Student: The target is the OmpR-family phosphate regulon response regulator PhoB from Mucilaginibacter: MPAHDHKILIVDDDPDILELLTYILAAEGYQVVSSTNGKETDSLHEILPDLVLLDLRMNGAAQAGAKICLKLKTQANTKSLPVILISAEPDIESIAKYCYADDYISKPFNIHDFLSKVRTNLYDRKSNGGTP

The starting minibinder is: SMTKEELKEFFKKSLELLGYAEEADKVADKLVEIVENNTLEEITLELVKEKIKGMKVEDLEEVVIVLEAFAYRKKKESQ

The predicted pose of the binder on its target:
């Protein structure tokens, strides 16, 4: 299910994980922009991603991703942008609700479930292009 | 270029992310062996299946994807 017109921003401080996820998403046909520190979330008007995958923990800060997510969801120009949190934390569901994330993915995950969540947040949120 | 230790760490972290933490160290050793003894073009699903035969890996295609991610990274480094 390639989606050549969709761009995904991935935020994770581990460059090896970024490389793996970039390949997985690129192989599905997505355009991918990666960020090790979330700085790219300050340039969304230039990047124009259709979805943000946001790791909860960055550079030793346990909930840095939650702060970024909350910021994006409380600003008028970015609140409609889908944000999926990714985390190994057992309370990820509660954190996602608190920061208004559109979805969350618990680590570890299988690739099919990961891609299914990405697809759902890109396509089903738009009233599923089959019956607008 | 990645050292052998860095390569194993990439495979191990990738496998752990995908849910193979118990087998990740052993599978990562085999993946290092595969990439050290074969060109990227020689690596097939059948070769990977043989090298990790008997290990508790529920989705062998995910292991192949980890190898493909390495190949993708390596190709970018050569450019």
């Amino acid at each position: 299910m390639p989606a050549h017109d969709h761009k995904i921003l991935i935020v994770d401080d581990d460059p090896d994980i970024l490389e793996l996820l970039t390949y997985i998403l690129a192989a599905e046909g997505y355009q991918v922009v990666s960020s090790t520190n979330g700085k790219e979330t300050d340039s969304l008007h230039e990047i124009l991603p259709d979805l943000v995958l946001l790791d909860l923990r960055m550079n030793g800060a346990a909930q840095a991703g939650a702060k970024i997510c909350l910021k994006l969801k409380t600003q008028a120009n970015t609140k409609s942008l889908p944000v999926i949190l990714i985390s190994a934390e057992p309370d990820i569901e509660s954190i996602a609700k608190y920061c208004y994330a559109d979805d969350y993915i618990s680590k570890p995950f299988n690739i099919h479930d990961f891609l299914s969540k990405v697809r759902t947040n890109l396509y089903d949120r738009k009233s599923n292009g089959g019956t607008p | 270029s990645m050292t052998k230790e860095e390569l194993k760490e990439f495979f191990k972290k990738s496998l752990e992310l995908l849910g193979y933490a118990e087998e990740a160290d052993k599978v990562a050793d085999k993946l290092v062996e595969i990439v050290e003894n074969n060109t990227l073009e020689e690596i097939t699903l059948e070769l990977v299946k043989e090298k990790i035969k008997g290990m508790k890996v529920e989705d062998l295609e995910e292991v192949v994807i980890v190898l493909e991610a390495f190949a993708y990274r390596k190709k970018k480094e050569s450019q």

Tutor: Every structure and binding change here comes from a computational model that assesses predicted interfaces, rather than from measurement.

Student: How would binding shift if the binder took on E16P, in helix 1?

Tutor: It would likely weaken sharply. Binder E16 only grazes target P108, yet the variant has no reliable placement. Proline lacks a backbone NH, so it may disrupt the helix.

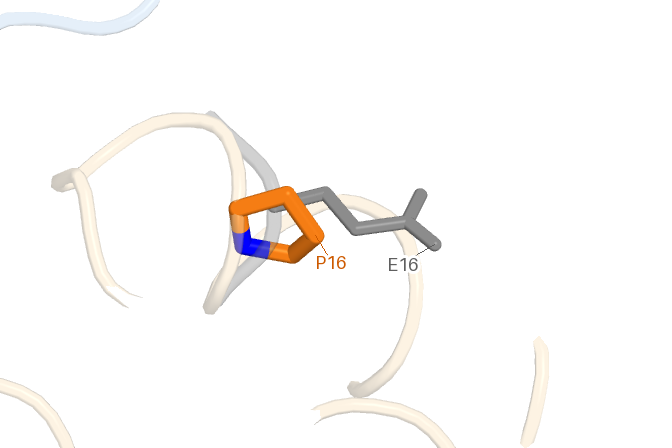
E16P, with no target residue near enough to draw; close-ups show old side chains in gray, new ones in orange and target residues in blue. The close-ups each come from a single predicted structure, whose polar contacts are dashed; only those that persist from model to model count as bonds in the text.

Student: Is binding lower or higher after F10N, also in helix 1?

Tutor: Much lower, by prediction. Binder F10 rests against target D16, and with small, polar asparagine the model cannot settle on a pose. The ring's bulk may matter.

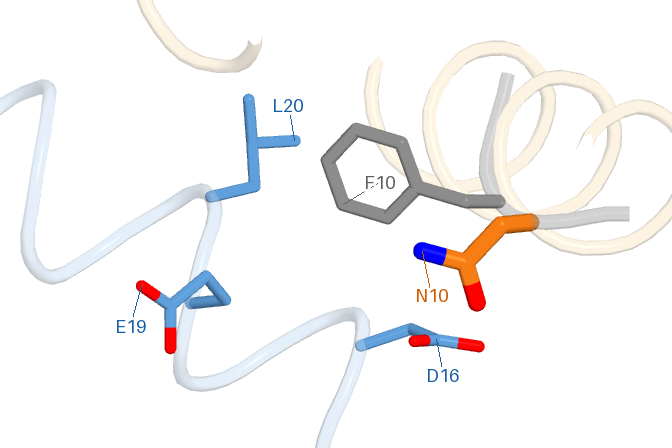
F10N overlaid on the parent's pose, near target D16, E19 and L20.

Student: Is E68Q, in helix 4, a stronger or weaker binder than the parent sequence?

Tutor: Far weaker in the model, with no trustworthy pose. Binder E68 touches and hydrogen-bonds to target Y23. Glutamine could do both, so the contacts don't explain this.

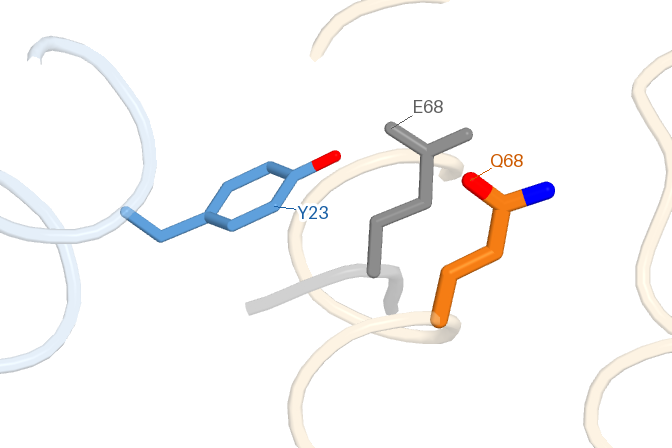
E68Q overlaid on the parent's pose, beside target Y23.

Student: Does L18S, in helix 1, weaken the interaction?

Tutor: Yes, the predicted loss is large, and the placement becomes uncertain. Binder L18 nestles against target F109 and I111, and serine is probably too small and polar for that hydrophobic patch.

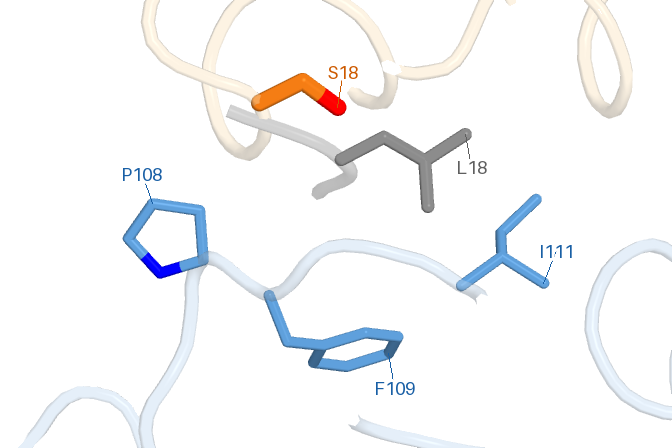
L18S overlaid on the parent's pose, near target P108, F109 and I111.

Student: What would S14F, in helix 1, do to binding?

Tutor: It would probably weaken it greatly. Binder S14 touches target L20, while phenylalanine also reaches target D16 and I17. Despite the added contacts, the ring may crowd a spot suited to a small residue.

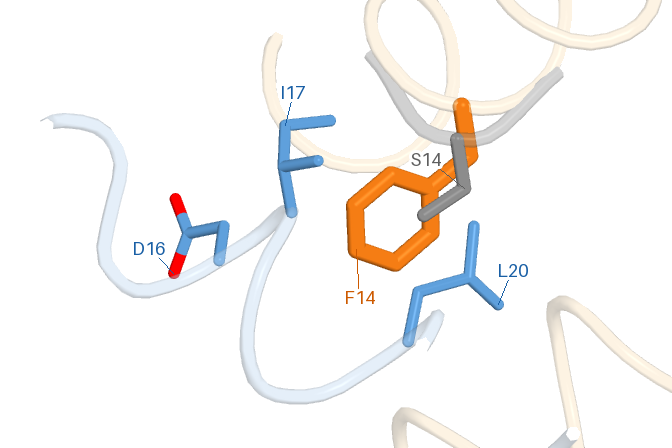
S14F among target D16, I17 and L20.

Student: Is binding lower or higher with K13P in helix 1 and Y72Q in helix 4?

Tutor: Predicted binding is lower. Binder K13 forms salt bridges with target D14 and D16, whereas proline just brushes target I17. Binder Q72 still meets target Y23, and binder L18 picks up target L20. The lost charge pairing is a plausible cause, but the edits can't be separated.

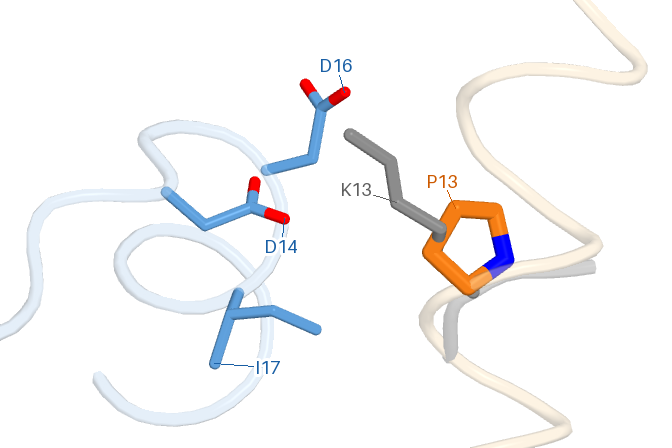
K13P near target D14, D16 and I17.

Student: Is the design with F10I and K76R stronger or weaker than the parent sequence?

Tutor: It is expected to be much weaker. In the parent, binder F10 lies against target D16, and binder K76, in helix 4, pairs with target E19. The variant has no dependable pose. Arginine keeps the charge, so I suspect the missing ring, without proof.

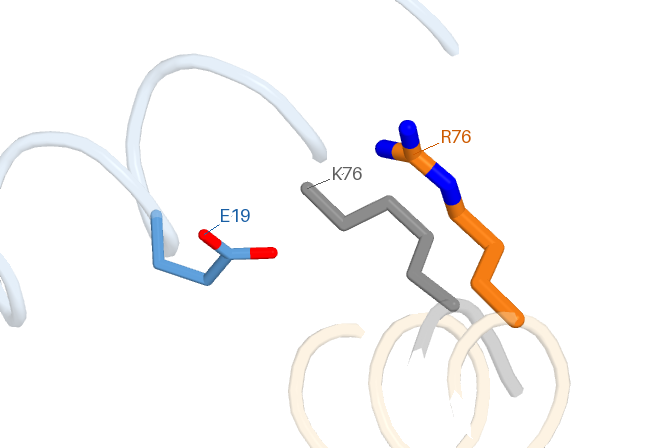
K76R overlaid on the parent's pose, beside target E19.

Student: Do F10R and E68A together weaken the interaction?

Tutor: Yes, the model says they do. Binder R10 keeps the contact with target D16 and forms salt bridges to it and target E19, but binder R73 loses its own bridge to D16. Binder A68 touches target Y23 without the hydrogen bond. The new bridges apparently don't offset what the pair gives up.

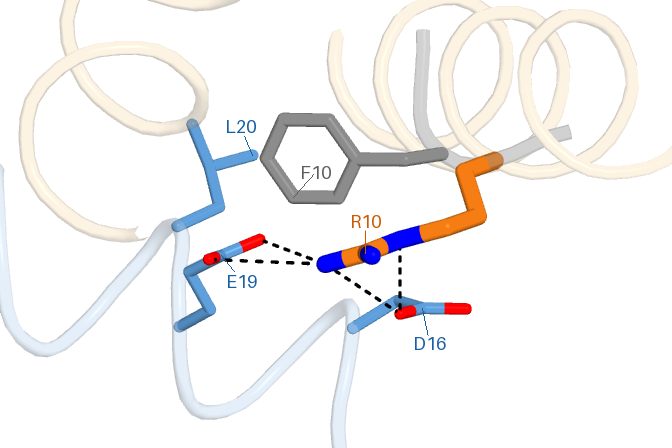
F10R near target D16, E19 and L20.

Student: How would binding shift with L17F in helix 1 and V66I in helix 4?

Tutor: It would likely weaken. Binder L17 sits against target I17, K107 and F109, with a backbone-to-backbone hydrogen bond to F109. Phenylalanine adds target L21 but loses that bond, and binder L18 trades target F109 for L20. Binder position 66 skims target L20 either way. The larger ring may displace helix 1, though it isn't tested alone.

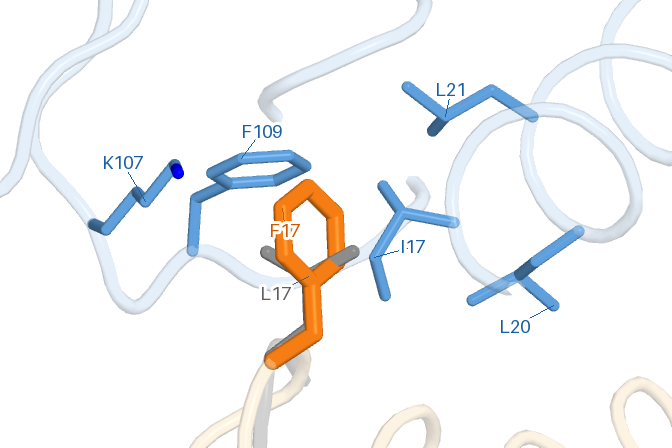
L17F among target I17, L20, L21, K107 and F109.

Student: Is binding lower or higher after L18I plus A69Y, in helix 4?

Tutor: Far lower, as modelled. Binder I18 keeps target I111 but loses F109. Binder Y69 keeps alanine's contacts with target L20 and Y23 and hydrogen-bonds to target E19, while binder E62 gains a bond to target N110. Losing the F109 packing may outweigh these gains, but either edit could be responsible.

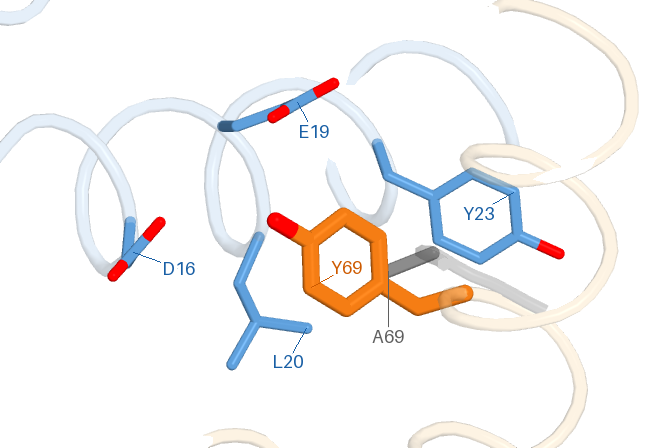
A69Y near target D16, E19, L20 and Y23.

Student: Is the Y72F variant stronger or weaker than the parent sequence?

Tutor: Stronger, by prediction, so it becomes the parent sequence. Both rings lie against target Y23, so the contacts don't explain the gain. Perhaps the hydroxyl is unhelpful here.

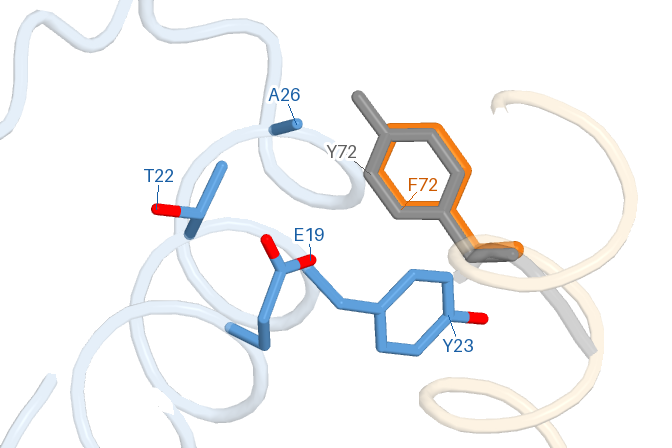
Y72F near target E19, T22, Y23 and A26.

Student: Does E16K weaken the interaction?

Tutor: No, the modelled interaction tightens, and K16 joins F72 in the parent sequence. Like glutamate, it only grazes target P108. Lysine suits a helix better than proline does, and its charge may favor this acidic target surface, though no new contact shows that.

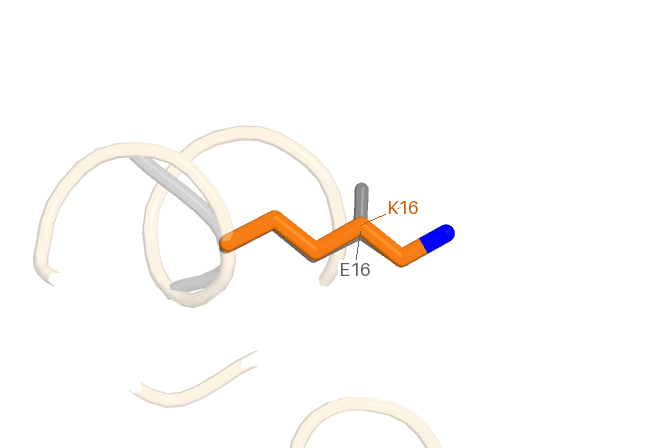
E16K, with no target residue close enough to draw.

Student: How would binding shift if the binder took on E68K and A69F?

Tutor: It would probably strengthen, and both edits carry forward. Binder K68 loses the hydrogen bond to target Y23 and hardly touches it, so that bond is dispensable here. Binder F69 covers target L20 and Y23, as alanine does, and also E19. Binder K13 gains target I17, and binder R73 bridges to target E19. Meanwhile binder S14 leaves target L20, and binder I65 leaves target Y23 and I24. The ring may fill space well, but the credit belongs to the pair.

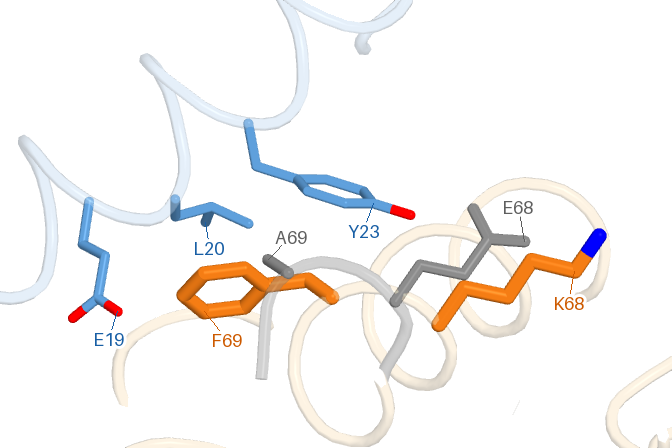
A69F and E68K near target E19, L20 and Y23.

Student: Is binding lower or higher after F69H?

Tutor: Lower, in the prediction. Histidine meets the same target residues, E19, L20 and Y23, and binder I65 regains target I24. A more polar ring probably suits L20 and Y23 less well.

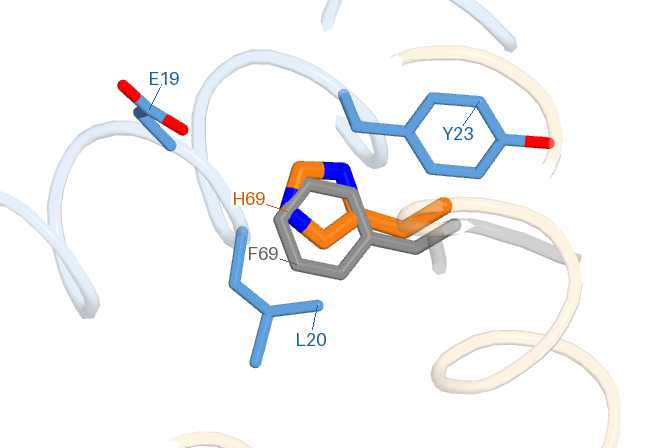
F69H against target E19, L20 and Y23.

Student: Is the design with K30L in helix 2 and I65T in helix 4 stronger or weaker than the parent sequence?

Tutor: It is predicted to be far weaker. Binder position 30 makes no lasting target contact with either residue. Binder T65 still touches target I111, but binder L18 loses target F109. Threonine may loosen this hydrophobic cluster, though K30L could also affect the fold.

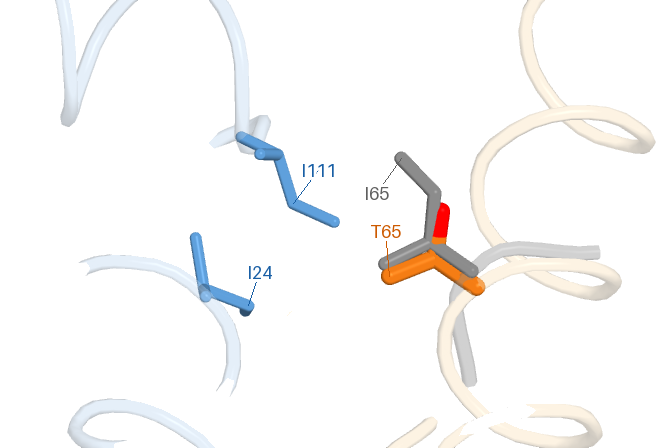
I65T near target I24 and I111.

Student: Does K76R alone weaken the interaction?

Tutor: No, the computed interaction is essentially unaffected, so K76 stays. In the current parent sequence it has no stable target contact. Arginine forms a salt bridge to target E19, perhaps adding little because binder R73 already pairs there.

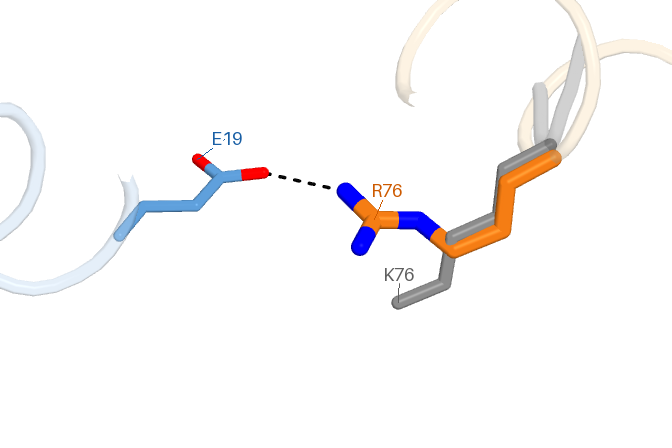
K76R beside target E19.

Student: How would binding shift with V57E, in helix 4?

Tutor: It would probably not shift. Neither side chain holds a contact with the target, and V57 stays.

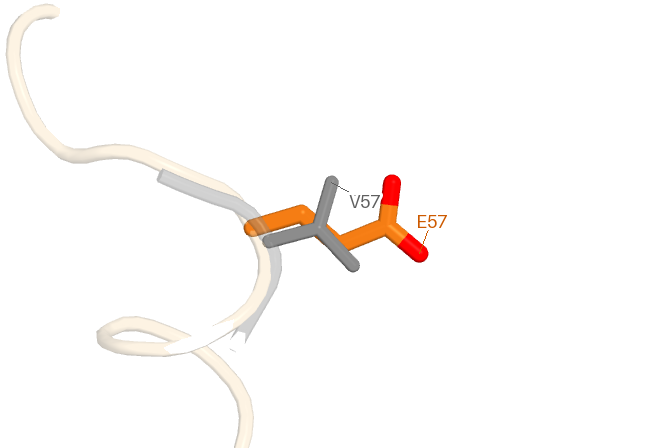
V57E, with no target residue near enough to draw.

Student: Which design is best overall?

Tutor: The one with E16K, E68K, A69F and Y72F. It has a confidently modelled interface and is predicted to bind far better than the start.

Its sequence is: SMTKEELKEFFKKSLKLLGYAEEADKVADKLVEIVENNTLEEITLELVKEKIKGMKVEDLEEVVIVLKFFAFRKKKESQ

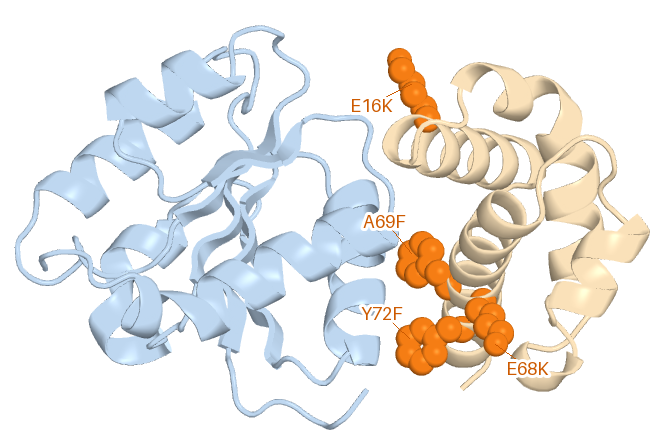
The final complex, with the target in pale blue, the binder in pale orange and side chains that differ from the start as orange spheres.

Student: What does this target want from a binder?

Tutor: The predictions favor hydrophobic packing flanked by positive charge. On binder helix 1, they favor F10 against target D16, K13 paired with target D14 and D16, and a small residue at 14. They also favor leucines at 17 and 18 against target F109, with L17's backbone hydrogen bond intact, and lysine at 16.

On binder helix 4, the best design has E62 bonding to the backbone of target I111, I65 against that same residue, and R73 paired with target E19. Phenylalanines are favored at 69, over target L20 and Y23, and at 72, beside Y23. K68 is supported only together with F69.

The predictions disfavor proline in helix 1, bulk at 14, replacing F10, and polar substitutes at 18, 69 and possibly 65, though some of that evidence comes from paired edits. Extra contacts or salt bridges alone don't ensure better predicted binding.